Researcher: The target is the killer suppression protein from Chloroflexota: MDVYFASERLAKLLQTPRACTREFGPANAKWIPRRLDNLRFAANLHVMYSLPGGLHPLHGDRAETFAIKLQHGYRLIIAPADTPPPRKPDGGLDLEAIRSVTVLAVEDYHD

The starting binder is this nanobody: QVQLVESGGGLVQPGRSLRLSCAASGYLISALTRAWYRQAPGKQRELVASISYGGRAKYADSVKGRFTISRDNGKNTVYLQMNSLKPEDTAVYYCNVLHHDYWGQGTQVTVSS

Predicted starting complex, target first:
């Protein structure tokens, strides 16, 4: 898929191994690039359910965003990049039609 | 699409307190780590405090024990309680999602006799 970032600062952080180690620790500095590579390689968002880290829909005021597991309680947070996103006739997101995503953050859900 | 609006700044004497507010709109804000930054004239913007969705706070060494970050996820609002204010705390204070680079106008805090 096409992978965008919510900001240039976030893009630089997540793609700089030394900065990732300082911010997220050595384990996540290894896993963040692998999750990003899986996003780039996946044909659509639905494929991510079958990949390491999974795909976890968020709810409420976080609806239509998704979490991908990292290490130590961290999550990679993504959303469809298209505005409006592809939808099914029932109004739900069409994950097989979502081919572009935006990386919003890496979050610590441990606490 | 995400808008963050800072408020609560002002002119105060050393040793006094202020409480800053950061109101947010958009789907993303409740899931993301929020942060306060500050920028004094002629200096680089620095991270002051951050708070995760679950409420885990981190602080710059210069403000530990004096500043407290908190969040109300029901109101999509983050606060910075600033106690024992010093002239060195004089800056424009900005809120943002941690590691994002879009900035509002901020709120001015001036600590002076």
């Amino acid at each position: 898929m096409d992978v965008y970032f919510a900001s240039e600062r976030l893009a630089k952080l997540l793609q700089t191994p030394r900065a990732c180690t300082r911010e997220f620790g050595p384990a996540n500095a290894k896993w963040i690039p692998r999750r990003l590579d899986n996003l780039r390689f996946a044909a659509n968002l639905h494929v991510m359910y079958s990949l390491p880290g999974g795909l976890h829909p968020l709810h409420g005021d976080r609806a239509e965003t998704f979490a991908i597991k990292l290490q130590h309680g961290y999550r990679l947070i993504i959303a469809p990049a298209d505005t409006p996103p592809p939808r099914k006739p029932d109004g739900g997101l069409d994950l097989e039609a979502i081919r572009s995503v935006t990386v919003l953050a890496v979050e610590d859900y441990h606490d | 699409q995400v808008q963050l609006v800072e408020s609560g700044g002002g002119l105060v004497q050393p040793g006094r307190s202020l409480r800053l507010s950061c109101a947010a709109s958009g789907y993303l804000i409740s899931a993301l780590t929020r942060a306060w930054y500050r920028q004094a004239p002629g200096k680089q913007r620095e991270l002051v405090a951050s708070i995760s969705y679950g409420g885990r706070a981190k602080y710059a060494d210069s403000v530990k024990g004096r500043f407290t970050i908190s969040r109300d996820n029901g109101k999509n609002t983050v606060y910075l309680q600033m106690n024992s204010l010093k002239p060195e705390d004089t800056a424009v204070y900005y809120c943002n999602v941690l590691h994002h680079d879009y900035w509002g106008q901020g709120t001015q805090v001036t600590v002076s006799s």

Where do they meet?

Modeller: The modelled site includes the target's A6 to L10, L13 and E23, the loop from D61 to T65, and the stretch from L104 to D111. Numbering runs sequentially along each chain, without an antibody scheme. Every structure and binding effect here is computed rather than measured.

Researcher: What do the binder substitutions S30→K in CDR1 and D101→K in CDR3 do?

Modeller: They are predicted to impair binding severely. Binder S30 only grazes target D61, but binder D101 rests against target S7 and R9 and hydrogen-bonds to the backbone of E8 and R9. Lysine cannot accept such bonds, a plausible cost, though no reliable pose emerges to show its contacts.

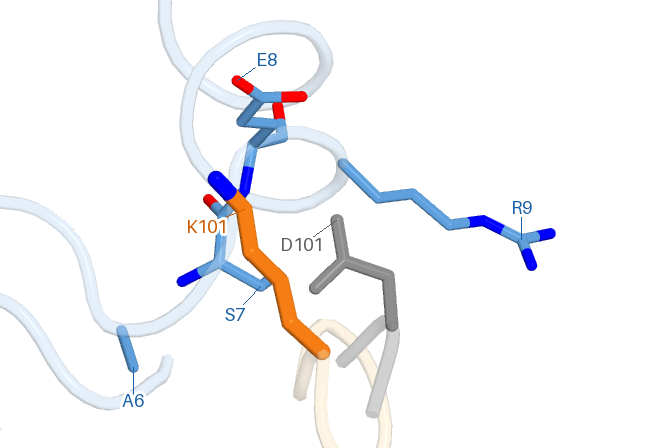
D101→K overlaid on the earlier pose near target S7, E8 and R9, with the old side chain gray, the new orange and target residues blue. Here and below, any dashes link polar atoms that lie close in one sampled model; the description keeps to bonds found in a majority of the models.

Researcher: What about L28→F and A31→L, both in CDR1?

Modeller: That pair is expected to hurt. Binder L28 brushes target T65 and L104, while binder A31 lies against target R62. The new contacts are uncertain, but leucine may be too bulky at 31.

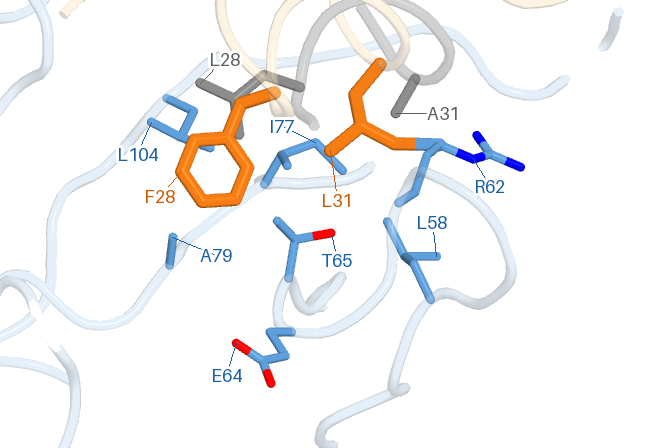
L28→F and A31→L with target R62, T65 and L104.

Researcher: And H99→Y with H100→N in CDR3?

Modeller: This is predicted to be very damaging. Binder H99 hydrogen-bonds through its backbone to target S7 and L10, nestles against L13 and E23, and also hydrogen-bonds to E23. Binder H100 touches target A6 and bonds to the L104 backbone. The variant has no dependable placement; perhaps the replacements cannot match the histidines' shape and bonding geometry.

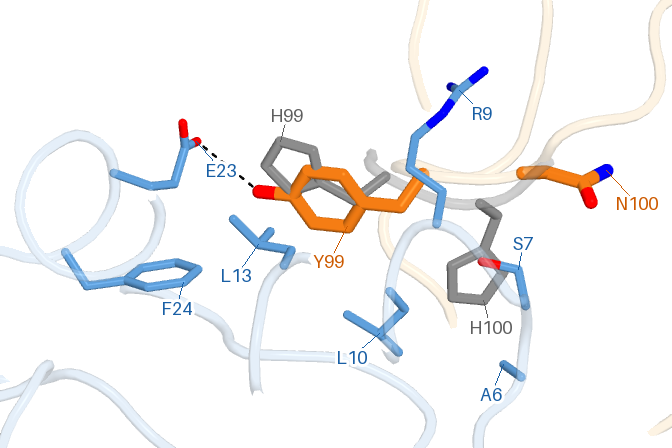
H99→Y and H100→N with target A6, S7, L10, L13 and E23.

Researcher: Suppose L28→I accompanies D101→L.

Modeller: Those are expected to hurt badly. Isoleucine keeps binder position 28 hydrophobic, whereas leucine at 101 removes the carboxylate suited to the target's E8 and R9 backbone. That seems the likelier problem, although the new arrangement is unresolved.

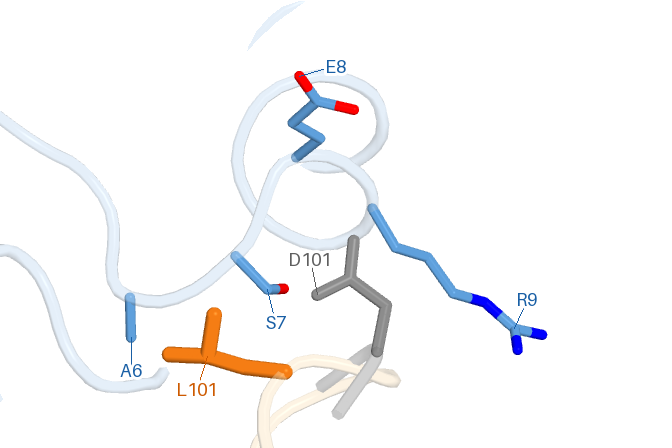
D101→L overlaid on the earlier pose beside target S7, E8 and R9.

Researcher: How does T33→R in CDR1 fare with G54→K in CDR2?

Modeller: It is predicted to impair binding greatly. Binder T33 hydrogen-bonds to target E107 through both backbone and side chain, while binder G54 has no lasting partner. Arginine complements glutamate's charge but may be too long for that close pairing. Where it would sit is unclear.

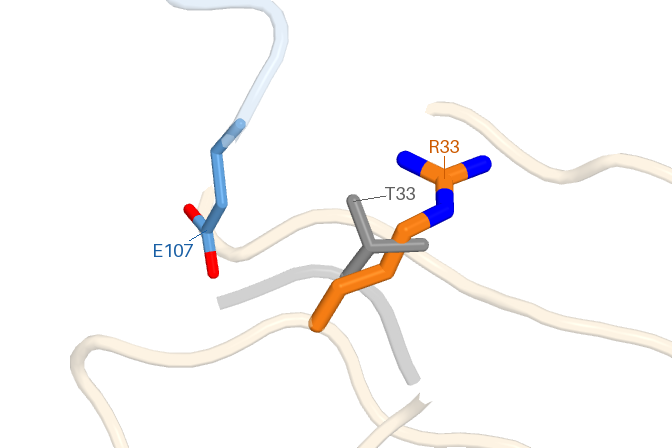
T33→R with target E107.

Researcher: What happens with Y53→F and G54→Y in CDR2?

Modeller: The design is predicted to suffer: together they are expected to hurt a great deal. Neither original residue holds a steady target contact, and the variant cannot be placed reliably, so contacts do not explain this.

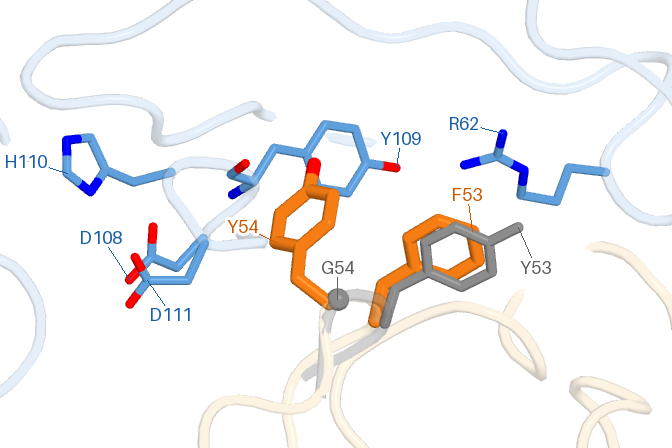
Y53→F and G54→Y overlaid on the earlier pose near target R62, D108 and Y109.

Researcher: And Y53→F paired with S30→L?

Modeller: This is also predicted to be highly damaging. Both binder positions lose a hydroxyl, but their only starting contact is a faint one between S30 and target D61. Without a trustworthy new pose, the cause stays open.

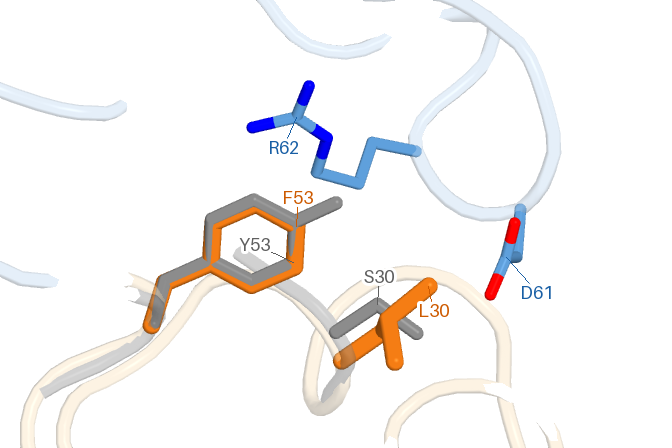
S30→L and Y53→F overlaid on the earlier pose near target D61 and R62.

Researcher: Consider L32→Y in CDR1 and S52→F in CDR2.

Modeller: They are predicted to impair binding sharply. Binder L32 leans on target E107, and binder S52 has no consistent partner. The aromatic rings might crowd this region, though their placement is uncertain.

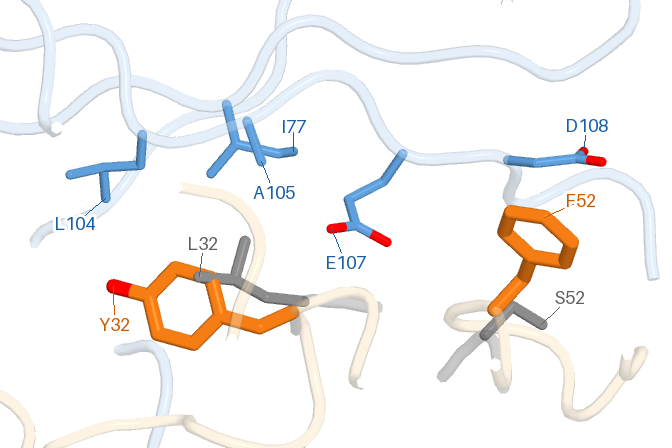
L32→Y and S52→F overlaid on the earlier pose near target L104, E107 and D108.

Researcher: What of L28→I with S52→D?

Modeller: That is expected to hurt severely, and it yields no settled pose. Binder L28 only skims target T65 and L104, so lost contacts explain little. Aspartate at 52 may be repelled by the target's acidic D108 and D111.

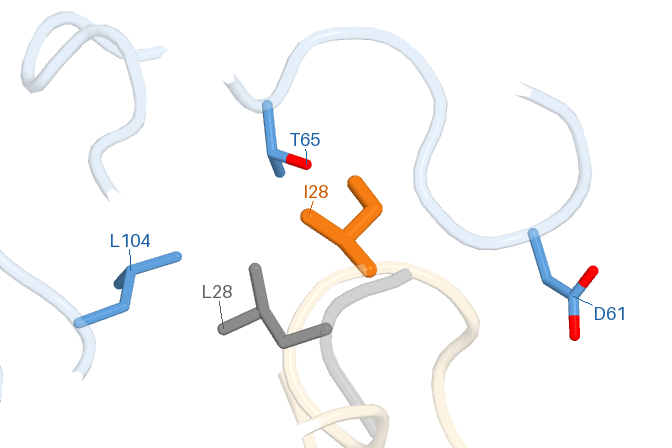
L28→I overlaid on the earlier pose near target D61, T65 and L104.

Researcher: How about G54→S and D101→E?

Modeller: These are predicted to be very damaging. The new geometry is uncertain, but glutamate keeps the charge while adding a carbon, which could misalign the bonds to the target's E8 and R9 backbone. Losing glycine's flexibility at binder position 54 could also matter.

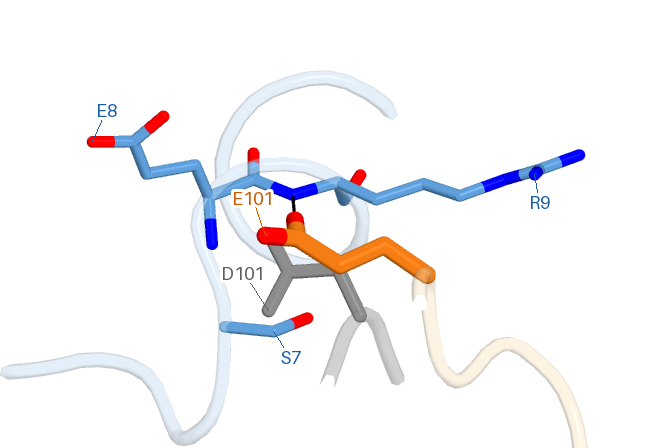
D101→E with target S7, E8 and R9.

Researcher: And R56→Y in CDR2 with L98→Y in CDR3?

Modeller: The pair is predicted to impair binding, so the starting nanobody remains the working design. Binder R56 forms salt bridges with target D108 and D111, while binder L98 hardly reaches target E23. Neither tyrosine can be located with confidence, but losing the positive charge is a reasonable explanation.

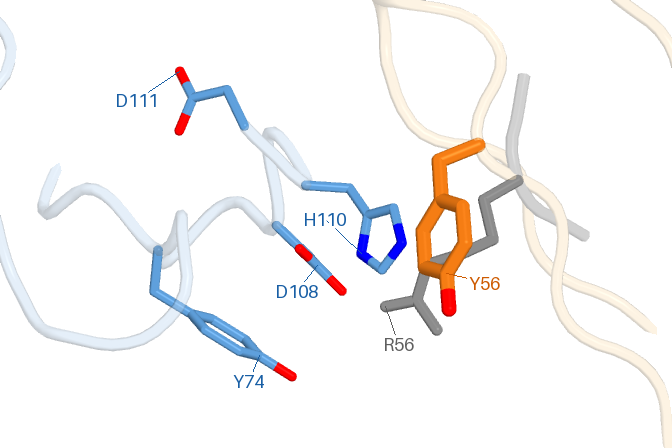
R56→Y with target D108, H110 and D111.

Researcher: What do L28→Y and A31→G do?

Modeller: They are predicted to improve binding greatly, and both enter the working design. Where leucine made glancing contact, binder Y28 lies against target E64, T65, A79 and L104. Binder G31 gives up alanine's packing, only brushing target R62, E107 and Y109. Binder L32 trades target E107 for L104, and binder Y53 gains contact with target D61. The broad ring may cover more surface while glycine lets the loop settle, but neither substitution can take sole credit.

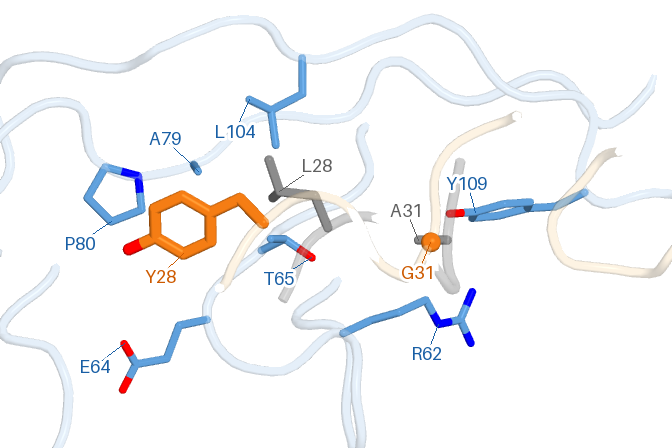
L28→Y and A31→G with target R62, E64, T65, A79 and L104.

Researcher: From there, what about G31→I and L32→T?

Modeller: Those are expected to hurt badly. In the working design, binder L32 sits against the hydrophobic target residues I77 and L104. Threonine is shorter and more polar, and isoleucine restricts the backbone at 31. Either could disturb the loop, though no clear pose shows how.

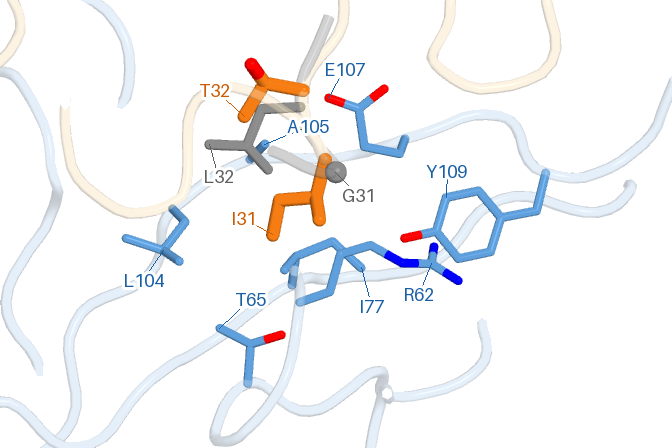
G31→I and L32→T with target R62, I77, L104 and Y109.

Researcher: And S52→G with Y102→I in CDR3?

Modeller: That combination is predicted to be severely damaging. Binder S52 now hydrogen-bonds to target D111, and glycine has no side chain to offer that acidic patch. Binder Y102 has no stable target contact, but with the variant's placement unresolved, its substitution may contribute too.

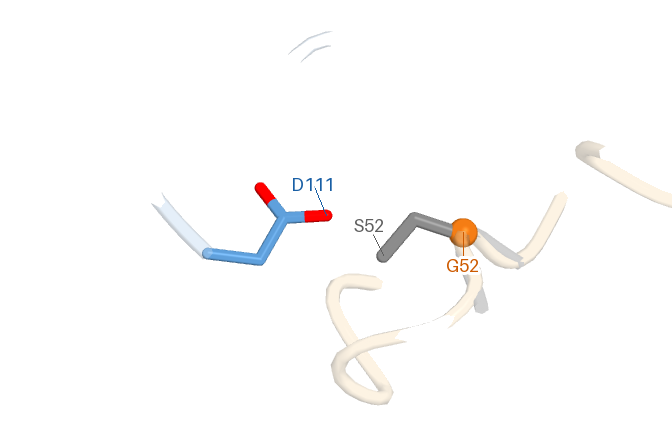
S52→G overlaid on the earlier pose beside target D111.

Researcher: What about S52→K with Y102→N?

Modeller: This is predicted to be advantageous, and the working design takes both. Binder K52 replaces serine's hydrogen bond to target D111 with a salt bridge to D108. Binder position 102 makes no steady contact before or after. Charge pairing is therefore the likelier source of the gain, although the substitutions are not separated.

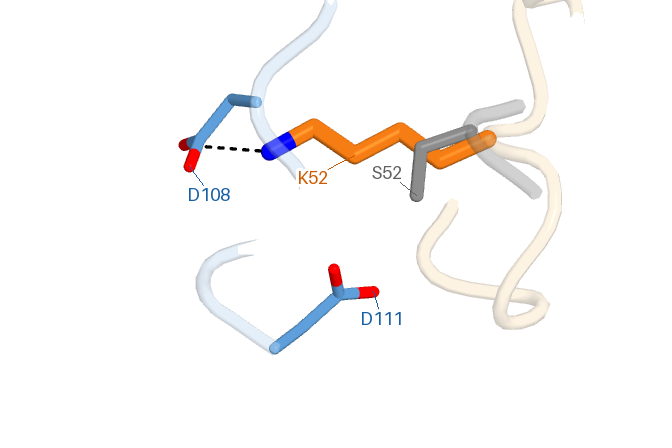
S52→K with target D108 and D111.

Researcher: How does Y27→F in CDR1 fare with D101→G?

Modeller: Together they are predicted to impair binding heavily. Binder Y27 rests on target T83, and phenylalanine retains a ring that might do likewise. Glycine removes the side chain that engages target S7, E8 and R9, probably the greater loss, though the new contacts are unknown.

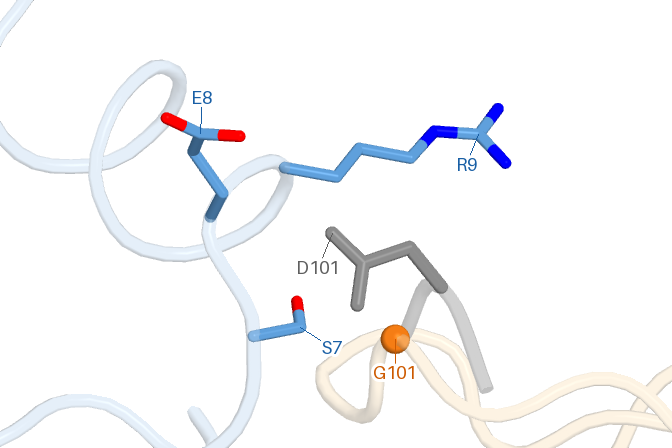
D101→G overlaid on the earlier pose beside target S7, E8 and R9.

Researcher: And S30→V with G31→R?

Modeller: They are expected to hurt greatly. In the working design, binder S30 touches target D61 and hydrogen-bonds to its backbone; valine loses both contacts. Binder R31 keeps glycine's backbone bond to target Y109, adds one to the L58 backbone, and lies against L58 and H59. But the pose shifts. Binder Y28 loses target E64 and A79, binder L32 exchanges target L104 for I77 and E107, and binder Y27 gains target R62. The added contacts apparently do not repay the disrupted fit.

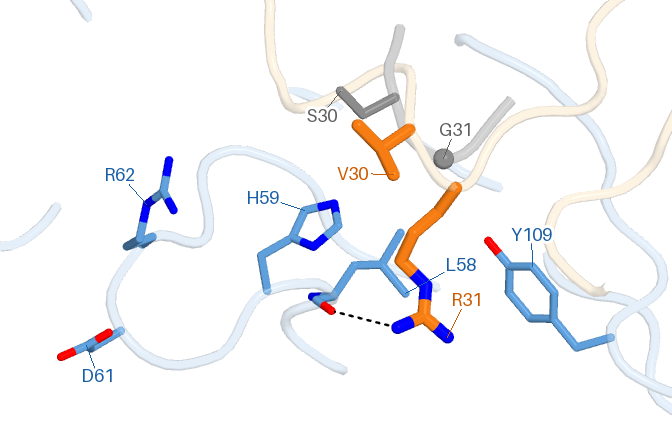
S30→V and G31→R with target L58, H59, D61 and Y109.

Researcher: Which design comes out best overall?

Modeller: The one carrying L28→Y, A31→G, S52→K and Y102→N. Together these are predicted to improve binding greatly over the start, with a confidently modelled interface. Its sequence is: QVQLVESGGGLVQPGRSLRLSCAASGYYISGLTRAWYRQAPGKQRELVASIKYGGRAKYADSVKGRFTISRDNGKNTVYLQMNSLKPEDTAVYYCNVLHHDNWGQGTQVTVSS

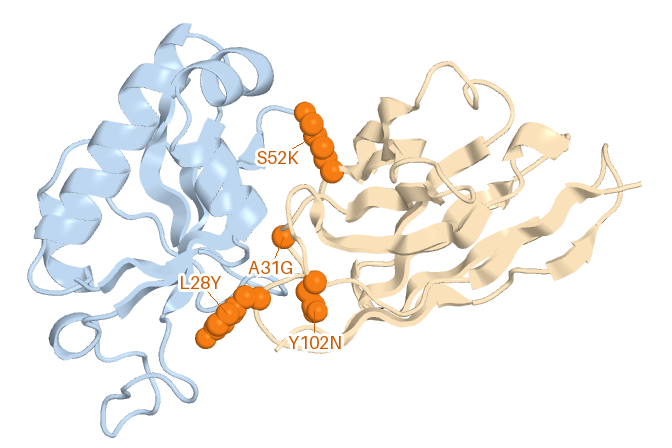
The final complex, with the target pale blue, the binder pale orange and side chains that differ from the start as orange spheres.

Researcher: What does this target want from a binder?

Modeller: In CDR1, the predictions favor tyrosine at 28 against target E64, T65, A79 and L104, paired with glycine at 31. They also favor keeping small hydroxyl side chains at 30 and 33 for target D61 and E107, and leucine at 32 for target L104. In CDR2, they favor lysine at 52 facing target D108, with binder Y53 against target D61 and R62. In CDR3, they favor keeping H99, H100 and D101, which hydrogen-bond to the target's backbone.

They argue against bulk at binder position 31, hydrophobic replacements at 30, removing positive charge or adding negative charge near target D108 and D111, and replacing binder D101, even with glutamate. Because every substitution comes in a pair, each single-position preference remains an inference.